# Tuning a minibinder against a cupin protein

A tryptophan lies among the leucines, isoleucines and valines of a binding site on the mannose-6-phosphate isomerase-like protein (cupin superfamily) from Actinomycetes. The site combines a mostly hydrophobic sheet surface with an N-terminal loop, and the binder is a miniprotein of 85 residues. All structures and effects described here come from computation, with no experimental measurement.

Target: MTLTPIELFASAIHLRPGGRIHAGPGPVDSGGDGWRLKAFHAKTGDDVRADHWQVNPDAEEIVSCVIGKIRLYLRPEEPGRREEEIRLTAGTAAIVPRGRWHRIQLDIPSTVMTITPPGGARLEKRAGPDPRYDRLHA

Starting binder: SSIKLISEFMIRLNKDTLLHVEVYRDDEKKEISVKIYDKNGLVVLLKYNKKTRKAGFEINEDADDDTKAFALIIAAAIVLVLAQS

A model of the two together, with the target as the first chain:
Amino acid sequence: MTLTPIELFASAIHLRPGGRIHAGPGPVDSGGDGWRLKAFHAKTGDDVRADHWQVNPDAEEIVSCVIGKIRLYLRPEEPGRREEEIRLTAGTAAIVPRGRWHRIQLDIPSTVMTITPPGGARLEKRAGPDPRYDRLHA
Amino acid sequence: SSIKLISEFMIRLNKDTLLHVEVYRDDEKKEISVKIYDKNGLVVLLKYNKKTRKAGFEINEDADDDTKAFALIIAAAIVLVLAQS
């Protein structure tokens, strides 16, 4: 019997502690009870959800840059502090700590891989670019 | 030998590159091994020992740079998940 290859950029690879591995729909993060390995080509900020913060409340995430250059920002845990910036060039990765809100920014078009924990990430839209517009709409 | 093949699958990176992945577990040594091959042979061997918490790897330096990066990250992801059990 011939094994059908997993198409890396069209699938999410589901990994379970018992060693069970299978492919599911990608690149959409549907959540679930397994870890997911995802790979995607990012050309614009929308491809990395640059307008949102993301968090995994109960586990760490790995974000890696395979090709290109990206920046990983960690949202400060105390008011008034700056975002922490981690630059990821080709062949490098970073661990996002459990419970830390983060976002990705592209420096150039890049290929990104992520290893995300079970249960899916939470998203929070970033504040708009101009606070005066927010007051006008209130 | 106490080494068991626990998973085997193929991953296509693009029309030209197909990776073959083999995952082994040695229950006596408490060791996880991931071997990833392309058409020219082994690209990455990653081993992790759950008892000593030490990792070792071998990379075929002659393999394509992008292929090496994909293979290493894929192997690391598998080890990460399996080391948690």

Each design mutates the running best, which at first is the starting binder.

## 1. R12Y

What happens when tyrosine replaces R12 in the binder's first strand? The design is predicted to bind far worse. Both residues form backbone hydrogen bonds with the target's I6 and L8, but only arginine makes a salt bridge with its E7. Tyrosine rests against the target's P5 and E7, and binder L13 loses contact with target L8. The ring probably cannot make up for the missing charge pair.

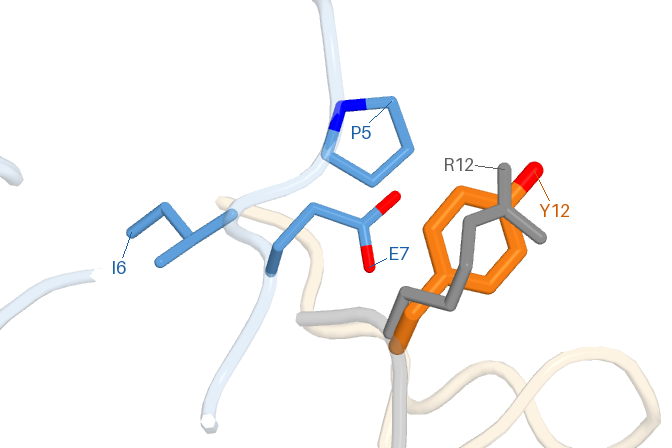
R12Y beside target P5, I6 and E7, with the old side chain in gray, the new one in orange and target residues in blue. Dashes in these pictures mark polar contacts in a single prediction; some don't hold up in repeat predictions, and the text doesn't count them.

## 2. F70A

How does the binder's helix respond to F70A? The mutation is predicted to weaken binding greatly. The phenylalanine sits among the target's L8, F9, V66, T111 and M113, bridging loop and sheet. With alanine, the binder cannot be placed reliably on the target, which suggests that the ring is an anchor.

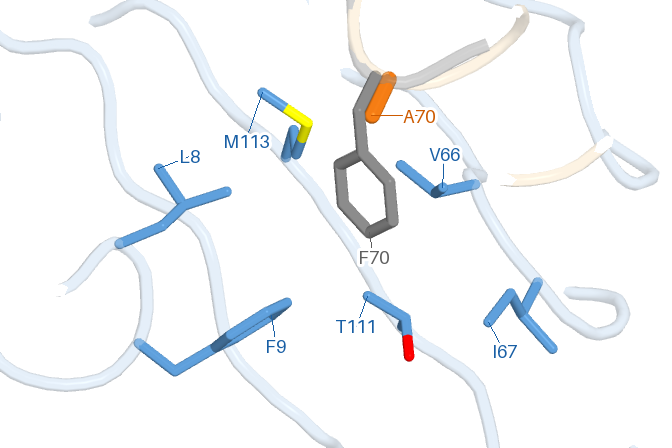
F70A among target L8, F9, V66, I67, T111 and M113.

## 3. L80H

What does L80H do near the end of the helix? It is predicted to strengthen binding, and this design becomes the running best. Histidine keeps leucine's contacts with the target's W35 and I62 and also reaches its E60. A ring with polar nitrogens plausibly suits a spot where hydrophobic surface meets an acidic residue.

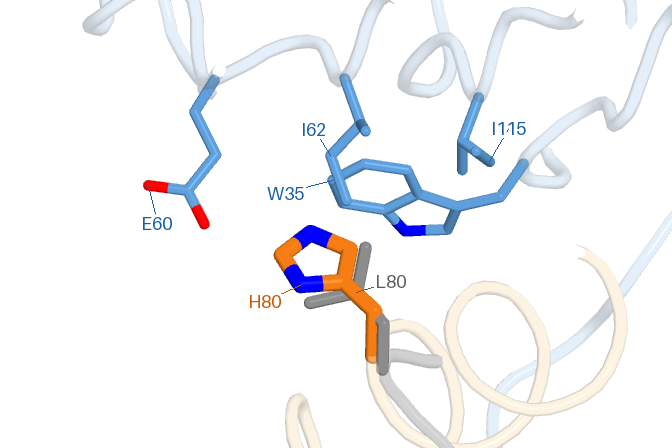
L80H with target W35, E60, I62 and I115.

## 4. D66E

Does lengthening an acidic side chain on the helix, as D66E does, matter? Predicted binding is about the same, so D66 stays. Either residue lies against the target's I67, which offers no partner for a negative charge.

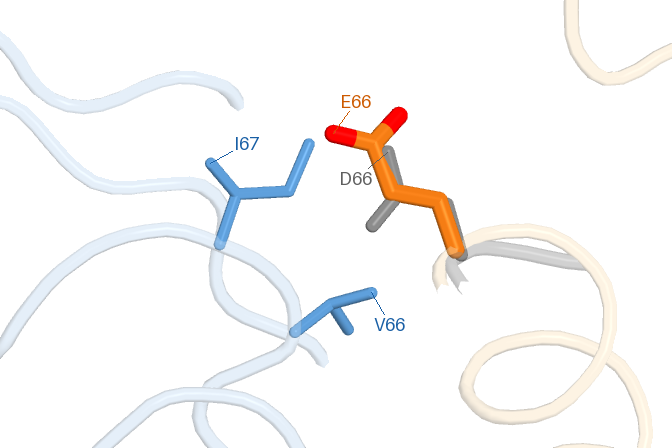
D66E next to target V66 and I67.

## 5. V23I

What comes of V23I in the binder's second strand? The design is predicted to bind about as well as the running best and is set aside. Isoleucine reaches the target's I21, where valine has no consistent contact, and binder I73 gains target V66. However, binder H80 loses target E60, and binder V81 loses target R16 and P17. The gains and losses may cancel.

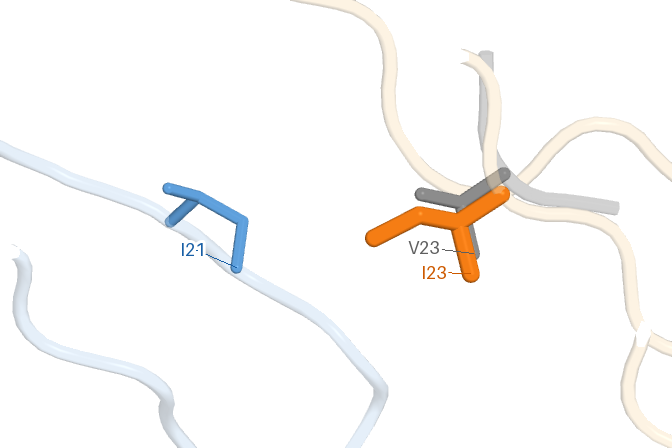
V23I near target I21.

## 6. V81M

How does V81M, a longer and more flexible side chain on the helix, fare? It is predicted to weaken binding sharply. Valine meets the target's L15, R16, P17 and W35; methionine keeps L15 and W35 but trades the others for I115. Binder I73 gains target V66, while binder H80 and L82 lose target E60 and P17, respectively. The extra length may unsettle this end of the helix.

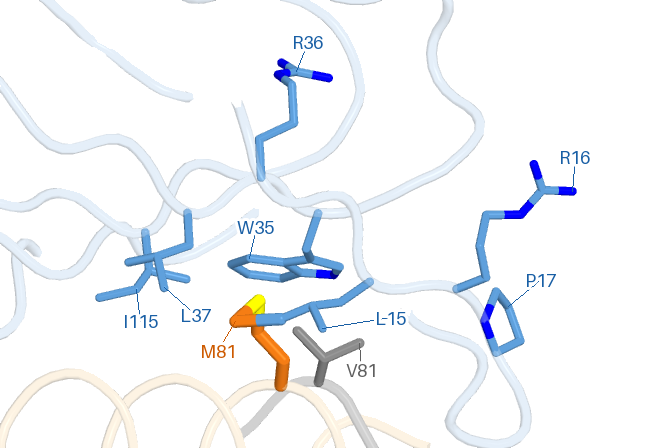
V81M surrounded by target L15, R16, P17, W35, L37 and I115.

## 7. A69G

What if A69G removes a methyl group from the helix? Predicted binding hardly changes, and alanine is retained. It only grazes the target's V66 and G91, and glycine still brushes V66, so there seems to be little to lose.

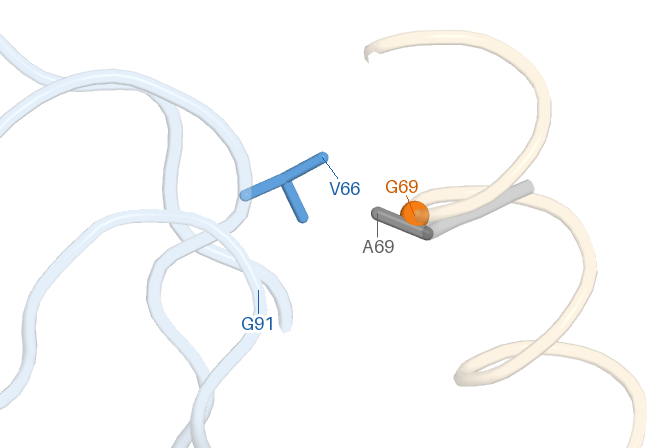
A69G beside target V66 and G91.

## 8. I73A

What is the effect of I73A in the middle of the helix? The design is predicted to bind better and becomes the running best, now carrying I73A/L80H. Isoleucine touches the target's S64 and M113, and alanine keeps only M113.

Elsewhere, binder A69 gains target V66, binder V81 gains target I115, and binder H80 forms a hydrogen bond to the backbone of target E60. In exchange, binder I11 loses target I13, and binder I74 and A77 lose target L37. The smaller side chain may let the helix settle more favorably against the sheet.

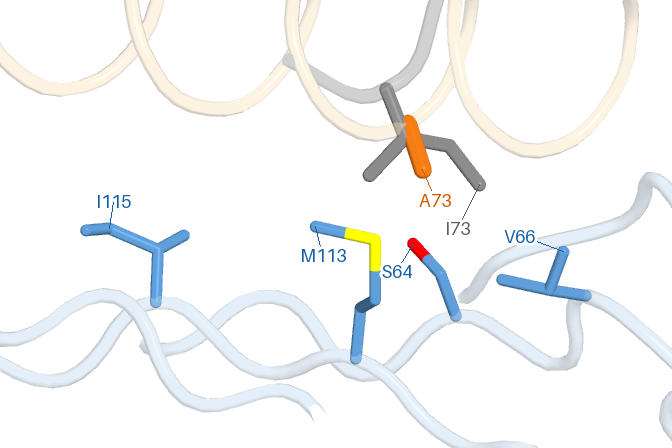
I73A facing target S64, V66, M113 and I115.

## 9. H80F

How does H80F, which swaps one ring for another, compare? It is predicted to bind worse, so histidine stays. Phenylalanine keeps the target's W35 and I62 and adds its I115, but cannot hydrogen bond to the E60 backbone. Several shifts seen with I73A also reverse, including the gains at binder A69 and V81. Histidine's polarity appears to matter beyond its flat shape.

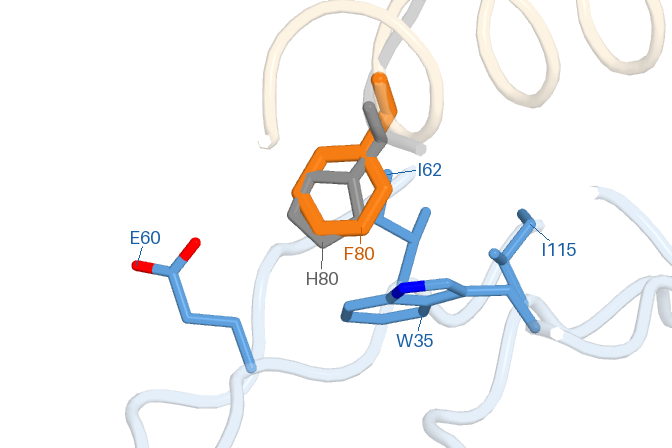
H80F with target W35, E60, I62 and I115.

## 10. I11Q

What follows when I11Q puts an amide in the first strand? Binding is predicted to weaken greatly. Isoleucine lies against the target's L8, whereas the glutamine design yields no trustworthy bound arrangement. A likely reason is the cost of burying a polar group against hydrophobic surface.

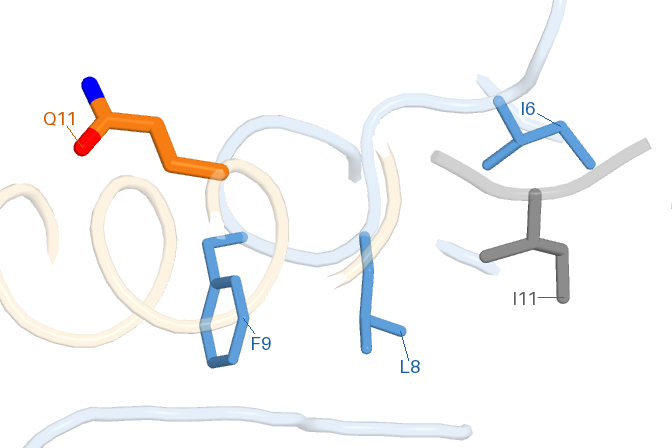
I11Q laid onto the earlier design's pose, near target I6, L8 and F9.

## 11. L13K

What about L13K, further along that strand? This design is predicted to bind far worse. Leucine only skims the target's L8 and F9, and lysine makes fuller contact with L8. Contacts with target I13 and L37 return, but binder H80 loses its hydrogen bond, and binder A69 and V81 lose target V66 and I115, respectively. A charge beside these nonpolar residues may be costly and may shift the whole binder.

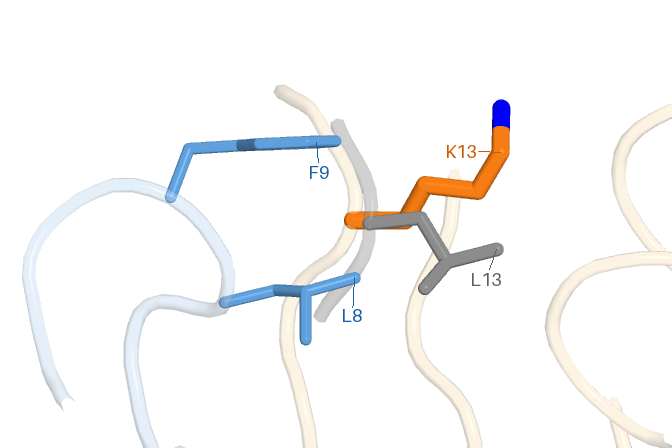
L13K beside target L8 and F9.

## 12. S7G

What does S7G do earlier in the first strand? It is predicted to strengthen binding, making S7G/I73A/L80H the running best. Serine hydrogen bonds to the backbone of target G19, while glycine makes only faint contact with target R20 and I21.

The gains lie with its neighbors: binder L5 forms a backbone hydrogen bond to target R20, binder I6 pairs backbones with target I21, and binder E8 meets target L3, although binder F9 loses target I21. Removing the side chain may let the strand align more closely with the target's backbone.

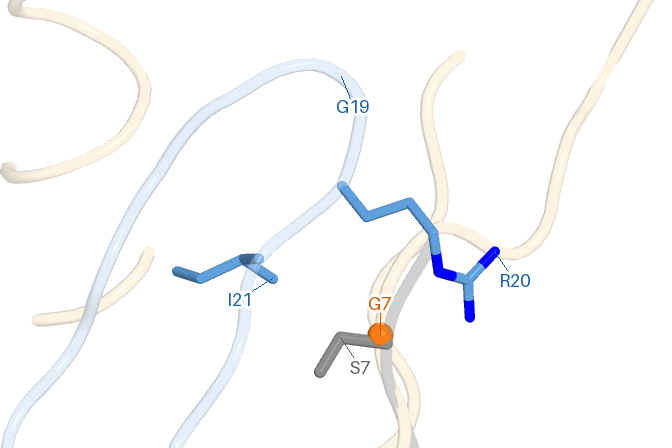
S7G alongside target G19, R20 and I21.

## 13. M10A

How much does M10A change the first strand's predicted hold? Binding is predicted to stay about the same, and the mutation is dropped. Alanine gives up methionine's contact with the target's L3 but keeps its P5 and the backbone hydrogen bond with its I6. The backbone seems to matter more here than side-chain length.

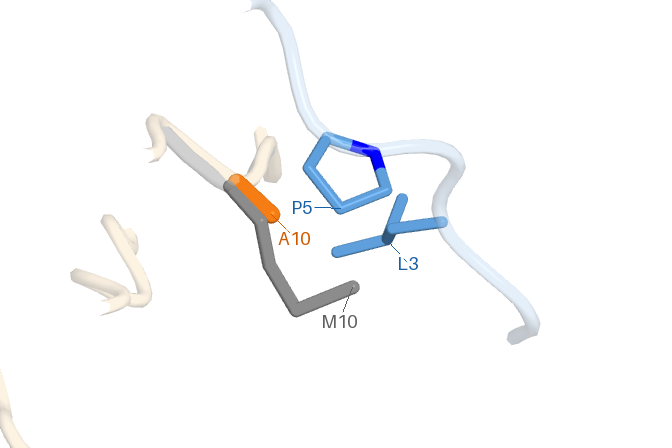
M10A near target L3 and P5.

## 14. V81Y

What results from V81Y, an aromatic residue near the helix end? The design is predicted to bind much worse. Tyrosine adds hydrogen bonds to the backbone of target L15 and R16, but loses valine's contacts with target P17 and I115. Binder H80 also parts from target W35. As with methionine, the larger side chain probably fits poorly.

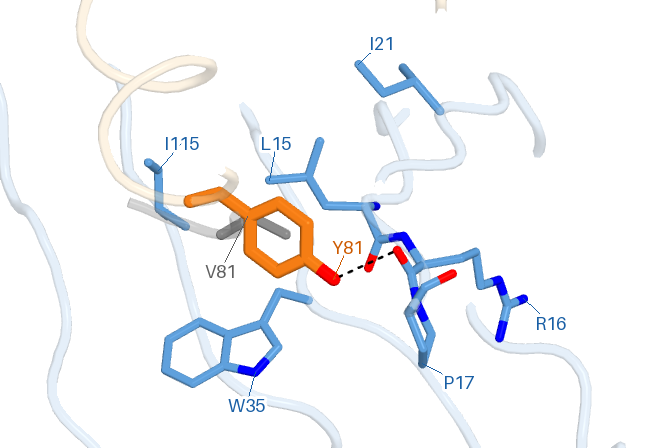
V81Y among target L15, R16, P17, W35 and I115.

## 15. H80L

What if H80L restores the starting residue? The mutation is predicted to weaken binding greatly. Histidine touches the target's W35, E60 and I62 and hydrogen bonds to the E60 backbone, whereas leucine now reaches only I62. Together with H80F, this points to a preference for a polar ring.

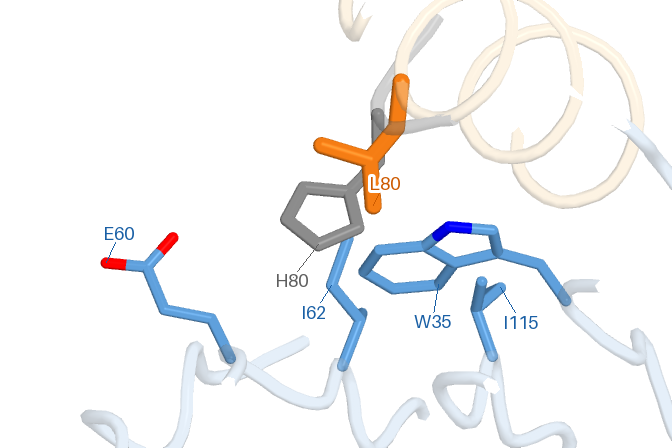
H80L with target W35, E60, I62 and I115.

## 16. M10L

Does the branching introduced by M10L affect the first strand? Predicted binding is essentially unchanged, and methionine remains. Leucine reproduces its contacts with the target's L3 and P5 and the backbone bond to target I6, consistent with a tolerant position.

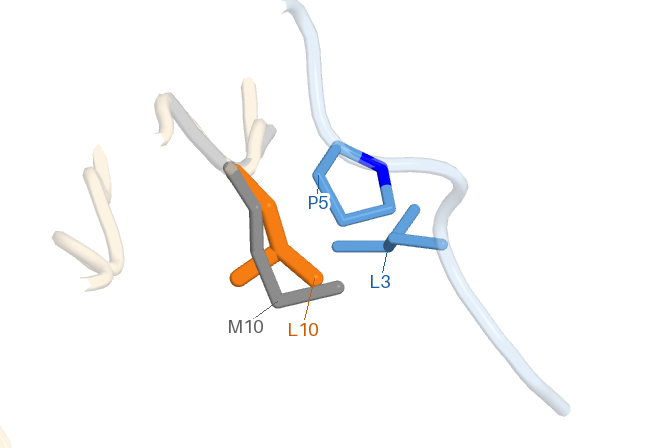
M10L near target L3 and P5.

## 17. E31D

What does E31D do in the binder's third strand? The design is predicted to bind about equally well and is not carried forward. Neither acid makes lasting contact with the target, which probably explains the result.

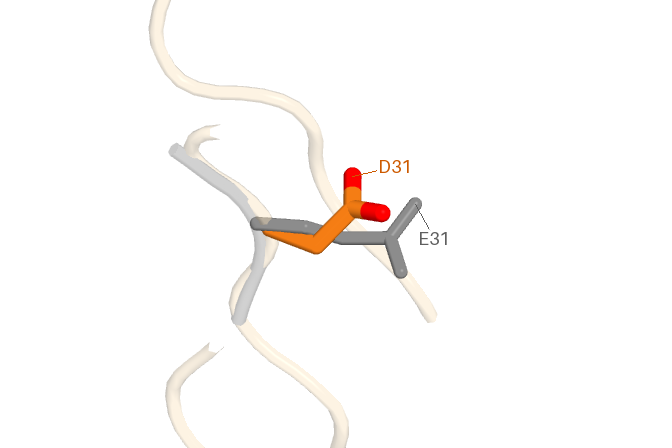
E31D, with no target residue close enough to be drawn.

## 18. D66E

How does D66E fare now that the binder also carries S7G/I73A? Again predicted binding is about level, and aspartate stays. Both side chains still rest against the target's I67, and the added length finds no new partner.

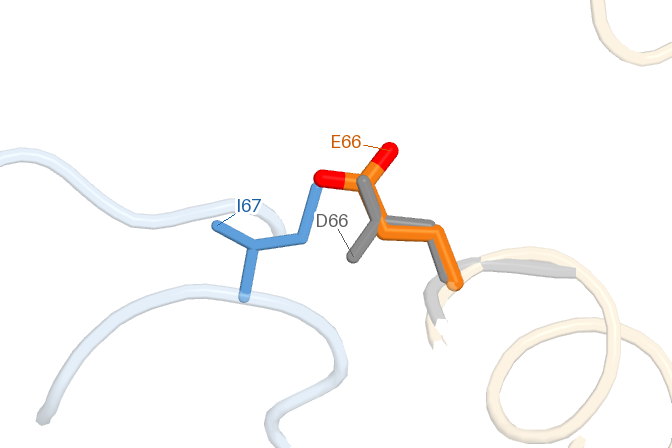
D66E next to target I67.

## 19. L18F

What happens with L18F in the second strand? Binding is predicted to remain much the same, so leucine is kept. Both residues lean on the target's P5, and the larger ring picks up nothing further.

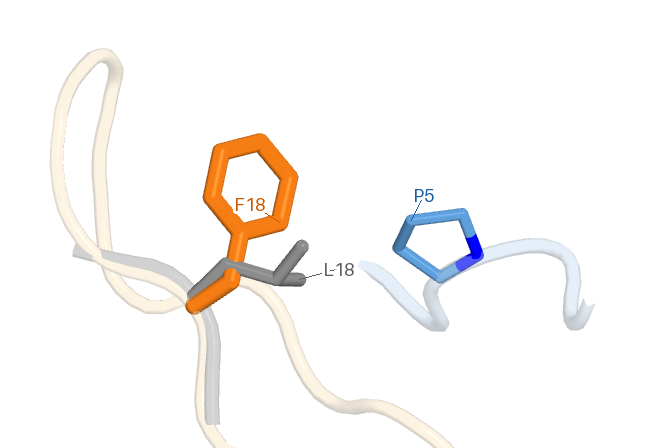
L18F beside target P5.

## The best design

The overall best carries S7G/I73A/L80H and is predicted to bind far better than the starting binder.

Final binder: SSIKLIGEFMIRLNKDTLLHVEVYRDDEKKEISVKIYDKNGLVVLLKYNKKTRKAGFEINEDADDDTKAFALAIAAAIVHVLAQS

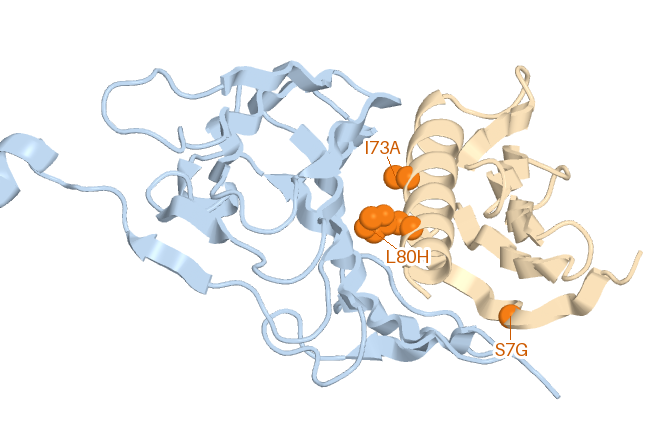
The final complex, with the target in pale blue, the binder in pale orange and the side chains changed by S7G/I73A/L80H as orange spheres.

## What this target wants from a binder

The predictions favor a strand that pairs with the target's backbone at I6, L8 and I21. On that binder strand they favor glycine at position 7, hydrophobic residues at 11 and 13 beside target L8, and arginine at 12 for a salt bridge with target E7.

On the binder's helix, they favor phenylalanine at 70 between the target's loop and sheet, a small residue at 73, histidine at 80 against target W35 and E60, and a compact valine at 81. Binder positions 10, 18, 23, 31, 66 and 69 tolerate the substitutions tried.

The changes to avoid, according to the predictions, are a polar or charged side chain at binder position 11 or 13, loss of the charge at 12 or the ring at 70, a purely hydrophobic residue at 80, and extra bulk at 81.